Tuning a minibinder against an IrrE N-terminal-like domain

A phenylalanine on a strand is the only aromatic residue at this site on the IrrE N-terminal-like domain-containing protein from Weissella. Around it lie aliphatic side chains and several acidic ones. Mutations were tried on a 93-residue minibinder facing this surface, each trial building on the best design so far, the current lead. All structures and binding effects here were computed, and only experiments could confirm them.

Target sequence: MIKILAEAVNKHGYNVFALSKEFDVLIEPMDLPPTRLSESSPETRIIFVNSELIGRPISRFVIAHGLVHILHHQSATLQSISDVADSSLLDRDATLTACEIAVRMYNRDKCNCMSCDAASVLSYFELPECFYGDVQRAIADFHQENKK

Starting binder: MEELNEEEAEEFAEELLEKGAPYIAEVIEDEGLGEPVGEPEVKQILRNIIRIRLKFSDGRELTIIAVINESRDYIVFKIKPDDGKARNYRVKL

Structure prediction before any mutation:
């Protein structure tokens, strides 16, 4: 799973729409309850993005989250992400990976990795505060990688 | 769109197959599938997703995922052959 994603990232960078197309994933706007950011269906390889989020920076984050479910959790039924933290192991893995991607997107977009902090990343992607800890961890991991 | 019983889903699938017919036919032709055999297999995945599977004489299948987006006034047909990428067609309601 991670190896396959790395190859696609080499080809497309962190363009979640290009990555989605590479993996035969349909991204579809959908009217969802206000607190439900996205739902993904691994069975159909479809990521439903709350229509209120379309065109907003957070949509990139929720698409990345859905891609992890589709690529890594293929036997799972419907998976969703909300503005409230979820403790399931599958959702935890997808959330952490999406945060890692978000940090790398931020670093590339801003062209300055040395000023990256969790508040800045959350603000840039308009993420709910429930993701603060995971983003903070992703930043620490990103800095550790760059010490090599 | 509301939950459908099995009979209602099958009736709706007939309407969906009619709306998607040109695109389904295009995929069938390009993949060399021929004519479907037997009854389509129909399942409602979610209130807004109907999955239709067509079987062909050589054992291959074509999976049609119809995503109904009423608020945006279209249906997306994700048409996937067994050994290929899906083709997605957006059709006005």

In the starting model, the binder's strands lay against the target. Binder Ile49 and Val67 rested on that phenylalanine, Phe48, while binder Lys43, Arg51, Lys78 and Arg90 paired with target carboxylates.

The first trial introduced A86E in a binder loop, and predicted affinity fell sharply. Ala86 had hydrogen bonded through its backbone to target Asp24. Glutamate lost that bond and put a negative charge beside the aspartate, while neighbouring binder Lys85 lost its contacts with target Lys21 and Asp24. Repulsion probably displaced the loop. The starting design remained the lead.

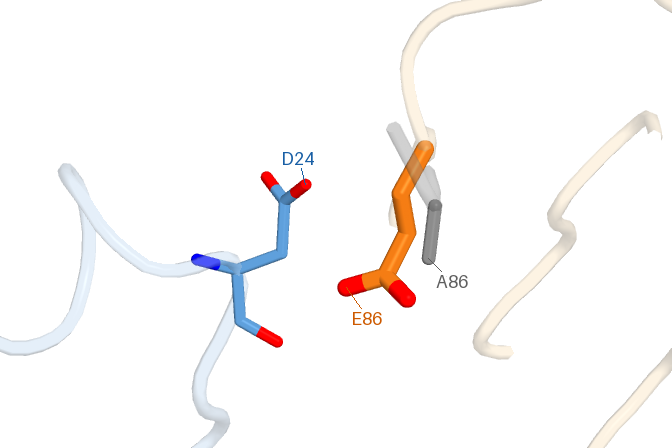
A86E beside target Asp24, with the old side chain in gray, the new one in orange and target residues in blue. Here and below, any dashes link polar atoms that lie close in one sampled model; the text counts only contacts that most of the models share.

K78R, on the binder's fourth strand, was predicted to strengthen binding. Lys78 had formed a salt bridge and a backbone hydrogen bond with target Asp24 while lying against target Leu26 and Ile46. Arginine kept all of this and added a hydrogen bond to the backbone of target Thr44; elsewhere, binder Asn69 settled against target Met30. The broad guanidinium group can donate hydrogen bonds in several directions, which may have outweighed its closeness to the positive target Arg45. This variant became the current lead.

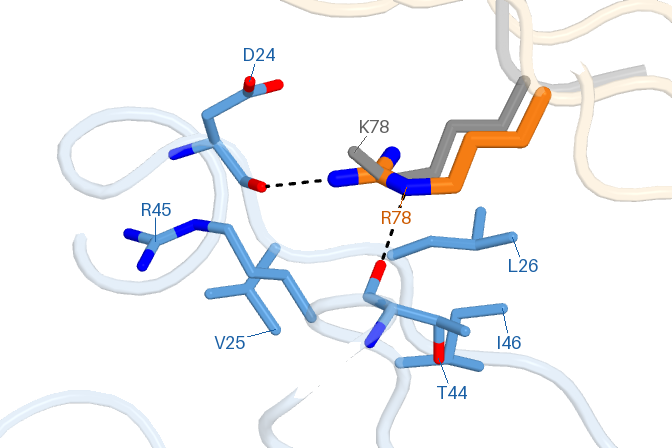
K78R among target Asp24, Leu26, Thr44, Arg45 and Ile46.

With I65V and R90A together, the design ranked lower. Valine on the third strand still touched target Thr44, as isoleucine had, but alanine on the fifth strand could not replace Arg90's salt bridge to target Glu28. The missing charge pair was the likelier cause, though this trial could not separate the two. Neither mutation was kept.

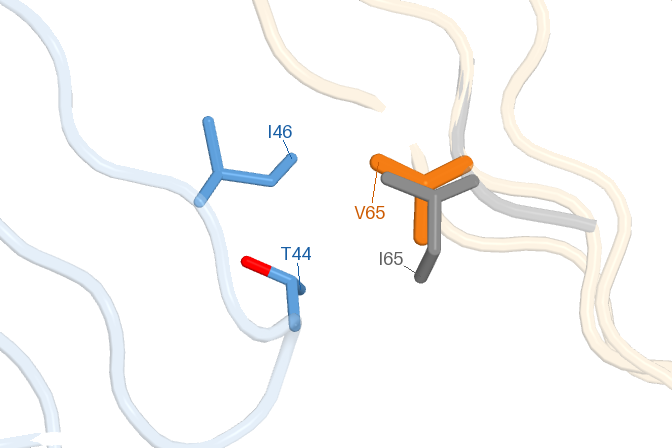
I65V near target Thr44 and Ile46.

The next trial combined I45Y and A86L, and came out far behind in the prediction. Binder Ile45, on the first strand, had only grazed target Glu43 and Thr44, and Ala86 had supplied its backbone bond to target Asp24. The variant could not be placed reliably on the target, so its contacts are unknown. Either larger side chain might have crowded the interface, and both were discarded.

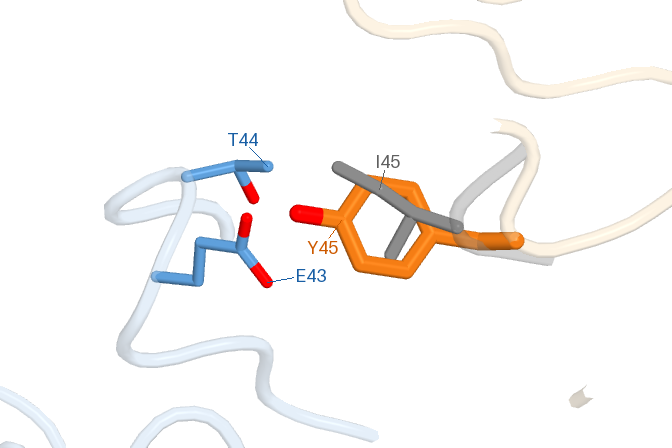
I45Y near target Glu43 and Thr44, with the variant laid onto the earlier design's pose.

When R90A was tried alone, computed binding went down steeply. The salt bridge to target Glu28 disappeared, alanine found no lasting contact, and binder Asn69 came away from target Met30. This isolated the value of Arg90, whose long, positive side chain suits a carboxylate partner, and the lead retained it. The contacts do not explain why the loss was smaller alongside I65V.

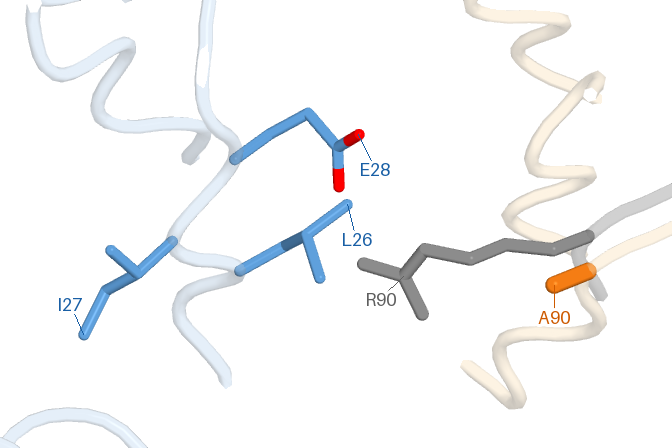
R90A opposite target Leu26, Ile27 and Glu28.

Y74R and R78M, both on the fourth strand, ranked far lower as a pair. Binder Tyr74 had lain against target Glu28 and hydrogen bonded to it, while Arg78 had linked target Asp24 and Thr44. No dependable bound arrangement emerged for the variant. Methionine can pack against hydrocarbon but cannot supply arginine's charge or donate its hydrogen bonds, and arginine lacks tyrosine's ring, so either change could have contributed. The lead stood.

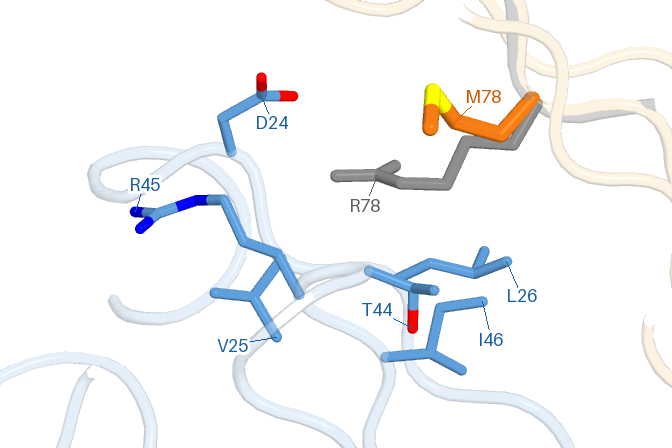
R78M near target Asp24, Leu26, Thr44 and Ile46, with the variant laid onto the earlier design's pose.

A trial of E10R with N69Q raised the predicted affinity. Position 10, on the binder's first helix, had no persistent target contact with either side chain. On the third strand, Gln69 preserved the hydrogen bonds that Asn69 had been making to target Glu28 and the Pro29 backbone, but gave up the contact with Met30. These contacts do not account for the gain. A longer amide might fit more comfortably, or the charge reversal might suit an acidic target from a distance. Both mutations passed into the current lead.

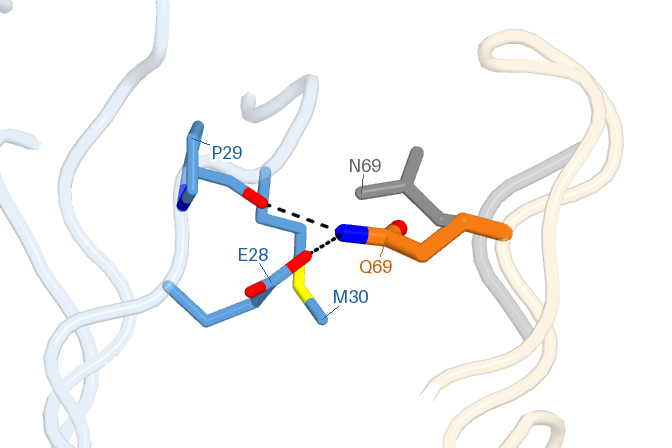
N69Q beside target Glu28, Pro29 and Met30.

Q69K together with K85R was predicted to weaken binding. Lys69 exchanged the hydrogen bond to target Glu28 for a salt bridge and still reached the Pro29 backbone. In the loop, Arg85 reproduced lysine's contacts with target Lys21 and Asp24. However, binder Arg72 no longer rested on target Pro29, nor Tyr74 on Glu28. The lost packing may have cost more than the new charge pair offered, though neither mutation was tested alone. Both were dropped.

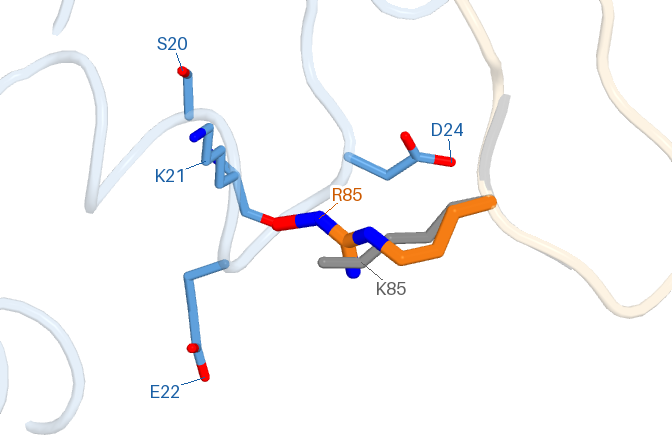
K85R near target Lys21, Glu22 and Asp24.

Pairing N48Y with I65V left predicted affinity about the same. In its loop, binder Asn48 had only brushed target Met30, whereas tyrosine lay against target Met30 and Phe48 and hydrogen bonded to target Glu39. Val65 kept the contact with target Thr44. Meanwhile, binder Gln69 gained contact with Met30 but lost its bond to Glu28, a trade that may have offset the ring's contribution. The lead did not change.

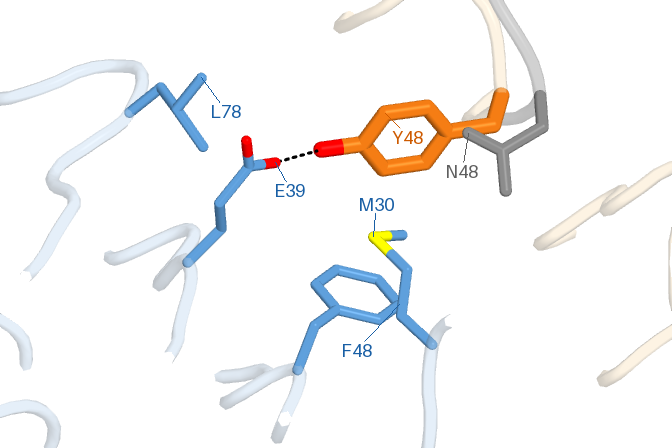
N48Y among target Met30, Glu39, Phe48 and Leu78.

N48Y was then combined with A86S, and the design ranked level with the lead. Tyrosine made the same new contacts, and Gln69 made the same trade. Ser86 retained the backbone bond to target Asp24 and added a side-chain bond to it, while binder Arg78 reached the backbone of target Arg45. The extra hydrogen bonds brought no evident advantage, and the pair was set aside.

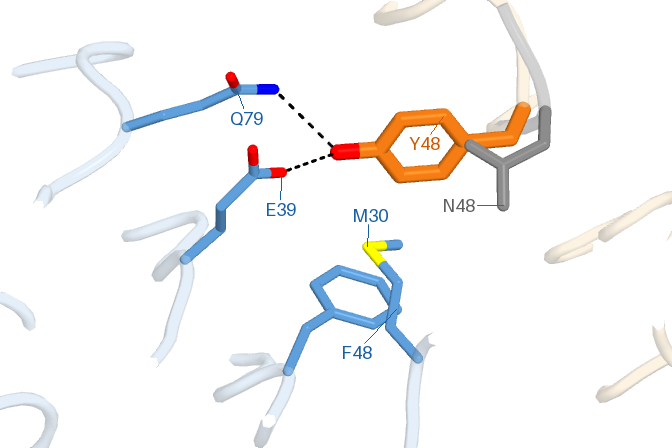
N48Y near target Met30, Glu39, Phe48 and Gln79.

After V76L and K80R on the fourth strand, computed binding held steady. Binder Val76 had by now only slight contact with target Leu26 and Glu28, and the longer leucine packed against both. Lys80 had hardly reached target Asp24; arginine formed a salt bridge there but also approached target Arg45. Binder Arg72 gained contact with target Asp31, and Arg78 with the Arg45 backbone. The fuller interface did not displace the lead.

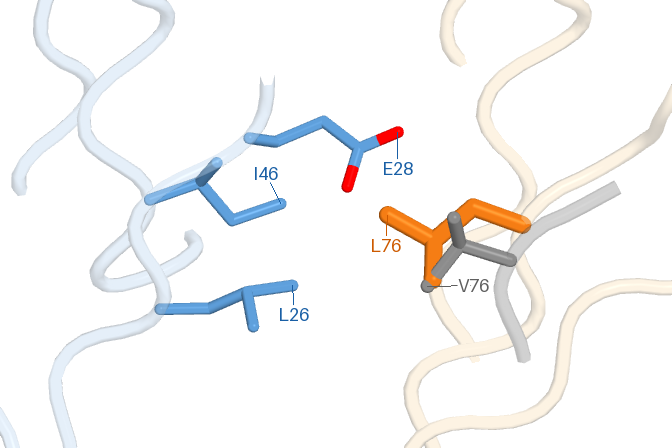
V76L near target Leu26, Glu28 and Ile46.

A86S by itself made no appreciable difference to the prediction. Serine again bonded to target Asp24 through both backbone and side chain, and binder Arg78 again reached the Arg45 backbone. Unlike glutamate, a small neutral residue seemed to fit here, although its hydroxyl may merely have replaced a bond to water. Alanine stayed.

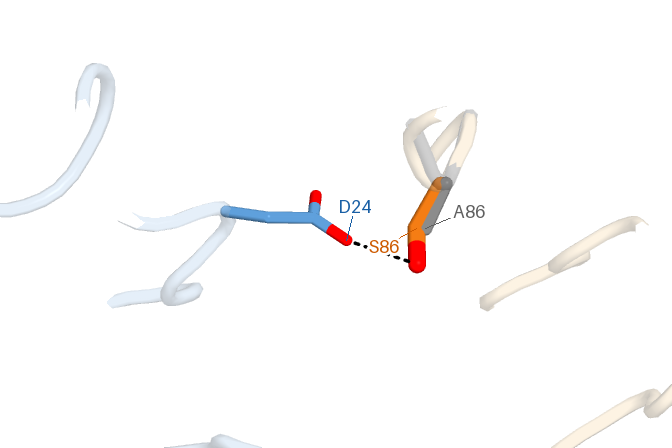
A86S beside target Asp24.

With R47P, the ranking was essentially unchanged. Neither arginine nor proline in this binder loop made lasting contact with the target, and the loop apparently tolerated proline's restricted backbone. The mutation was not adopted.

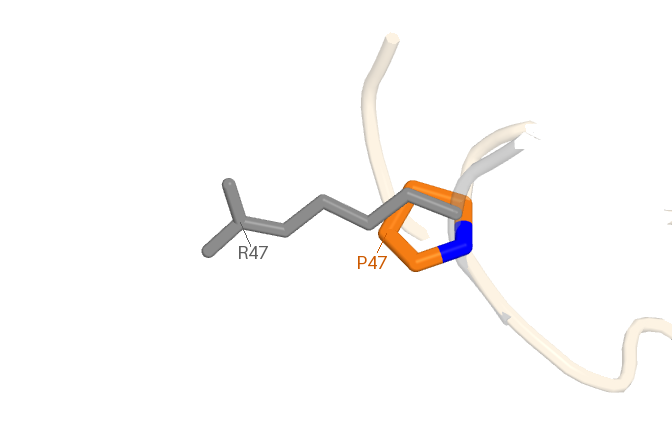
R47P, with no target residue close enough to be drawn.

K80R on its own came out even in the prediction. Where lysine had scarcely touched target Asp24, arginine formed a salt bridge and also lay against target Arg45. Attraction to one neighbour may have been balanced by repulsion from the other. The lead kept Lys80.

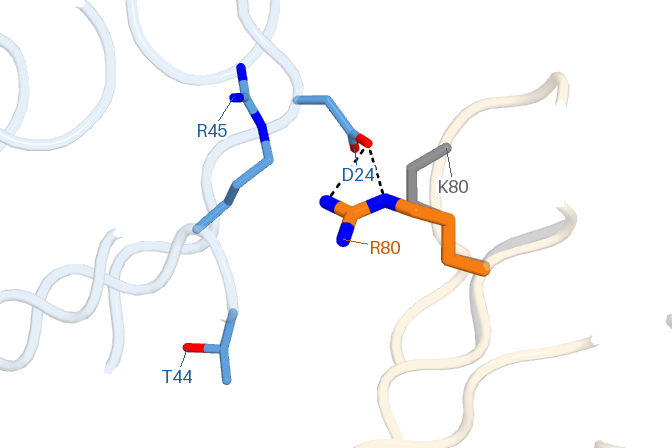
K80R near target Asp24, Thr44 and Arg45.

Another trial joined E39I to N48Y, with little effect on predicted affinity. Binder position 39, in a loop, stayed clear of the target. Tyr48 once more met target Met30, Glu39 and Phe48, and binder Arg72 added a hydrogen bond to target Ser51. As in the other Tyr48 variants, Gln69 traded Glu28 for Met30, suggesting that the ring rearranged this patch without improving it. Neither mutation was retained.

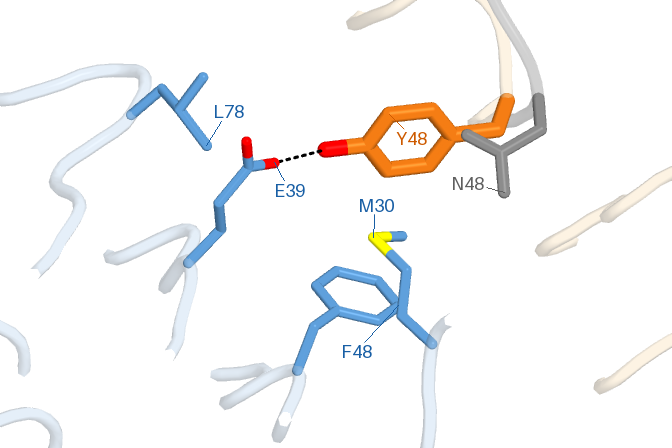
N48Y beside target Met30, Glu39, Phe48 and Leu78.

E39I alone ranked alongside the lead. Neither the binder's glutamate nor its replacement engaged the target steadily, so this swap of charge for hydrocarbon probably lay too far away to matter. It was left out.

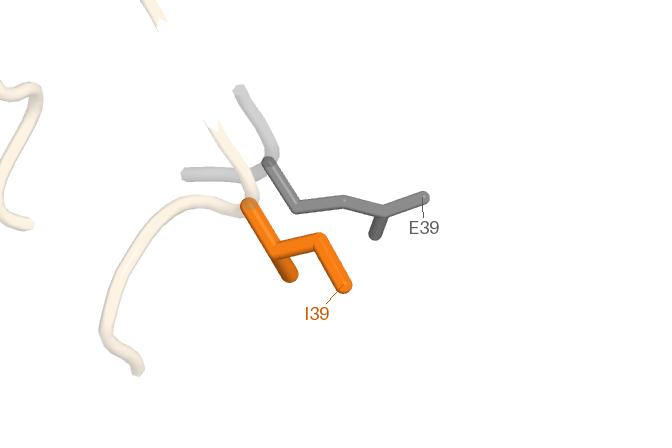
E39I, with no target residue near enough to be shown.

The best design overall carried E10R, N69Q and K78R. It ranked far higher than the starting binder, and its interface was modelled with confidence.

Final binder: MEELNEEEAREFAEELLEKGAPYIAEVIEDEGLGEPVGEPEVKQILRNIIRIRLKFSDGRELTIIAVIQESRDYIVFRIKPDDGKARNYRVKL

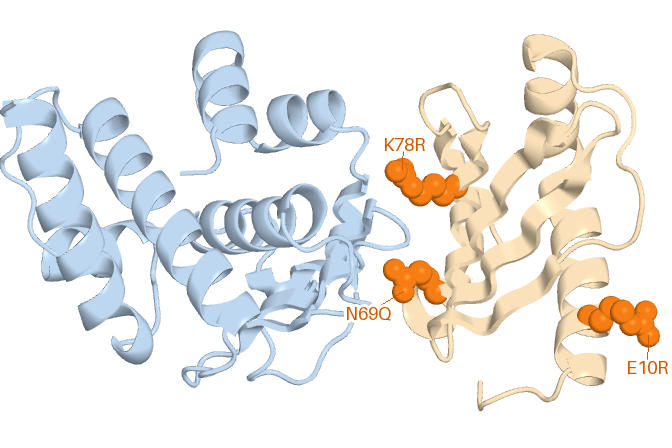
The final complex, with the target in pale blue, the binder in pale orange and side chains that differ from the start as orange spheres.

The predictions favor a binder that meets this target's carboxylates with well-placed positive side chains. The clearest cases are arginine at binder position 78, spanning target Asp24 and the Thr44 backbone, and arginine at 90, pairing with target Glu28. Around Glu28 they also favor keeping Tyr74 and a neutral amide at 69, though those positions changed only in paired mutations. Beside target Asp24, binder position 86 is best kept small and uncharged.

The rest of the modelled interface includes binder Lys43 and Arg51 against target Glu43, and hydrophobic Ile49 and Val67 on target Phe48, none of which was varied. The predictions argue against putting an acid next to Asp24 or stripping the charge from position 90, and they urge caution with added bulk at 45 and 86 together or methionine at 78 paired with arginine at 74. Extra contacts from positions 48, 76 and 80 offered no computed benefit, so a new contact is worth judging by its neighbours and by what it displaces.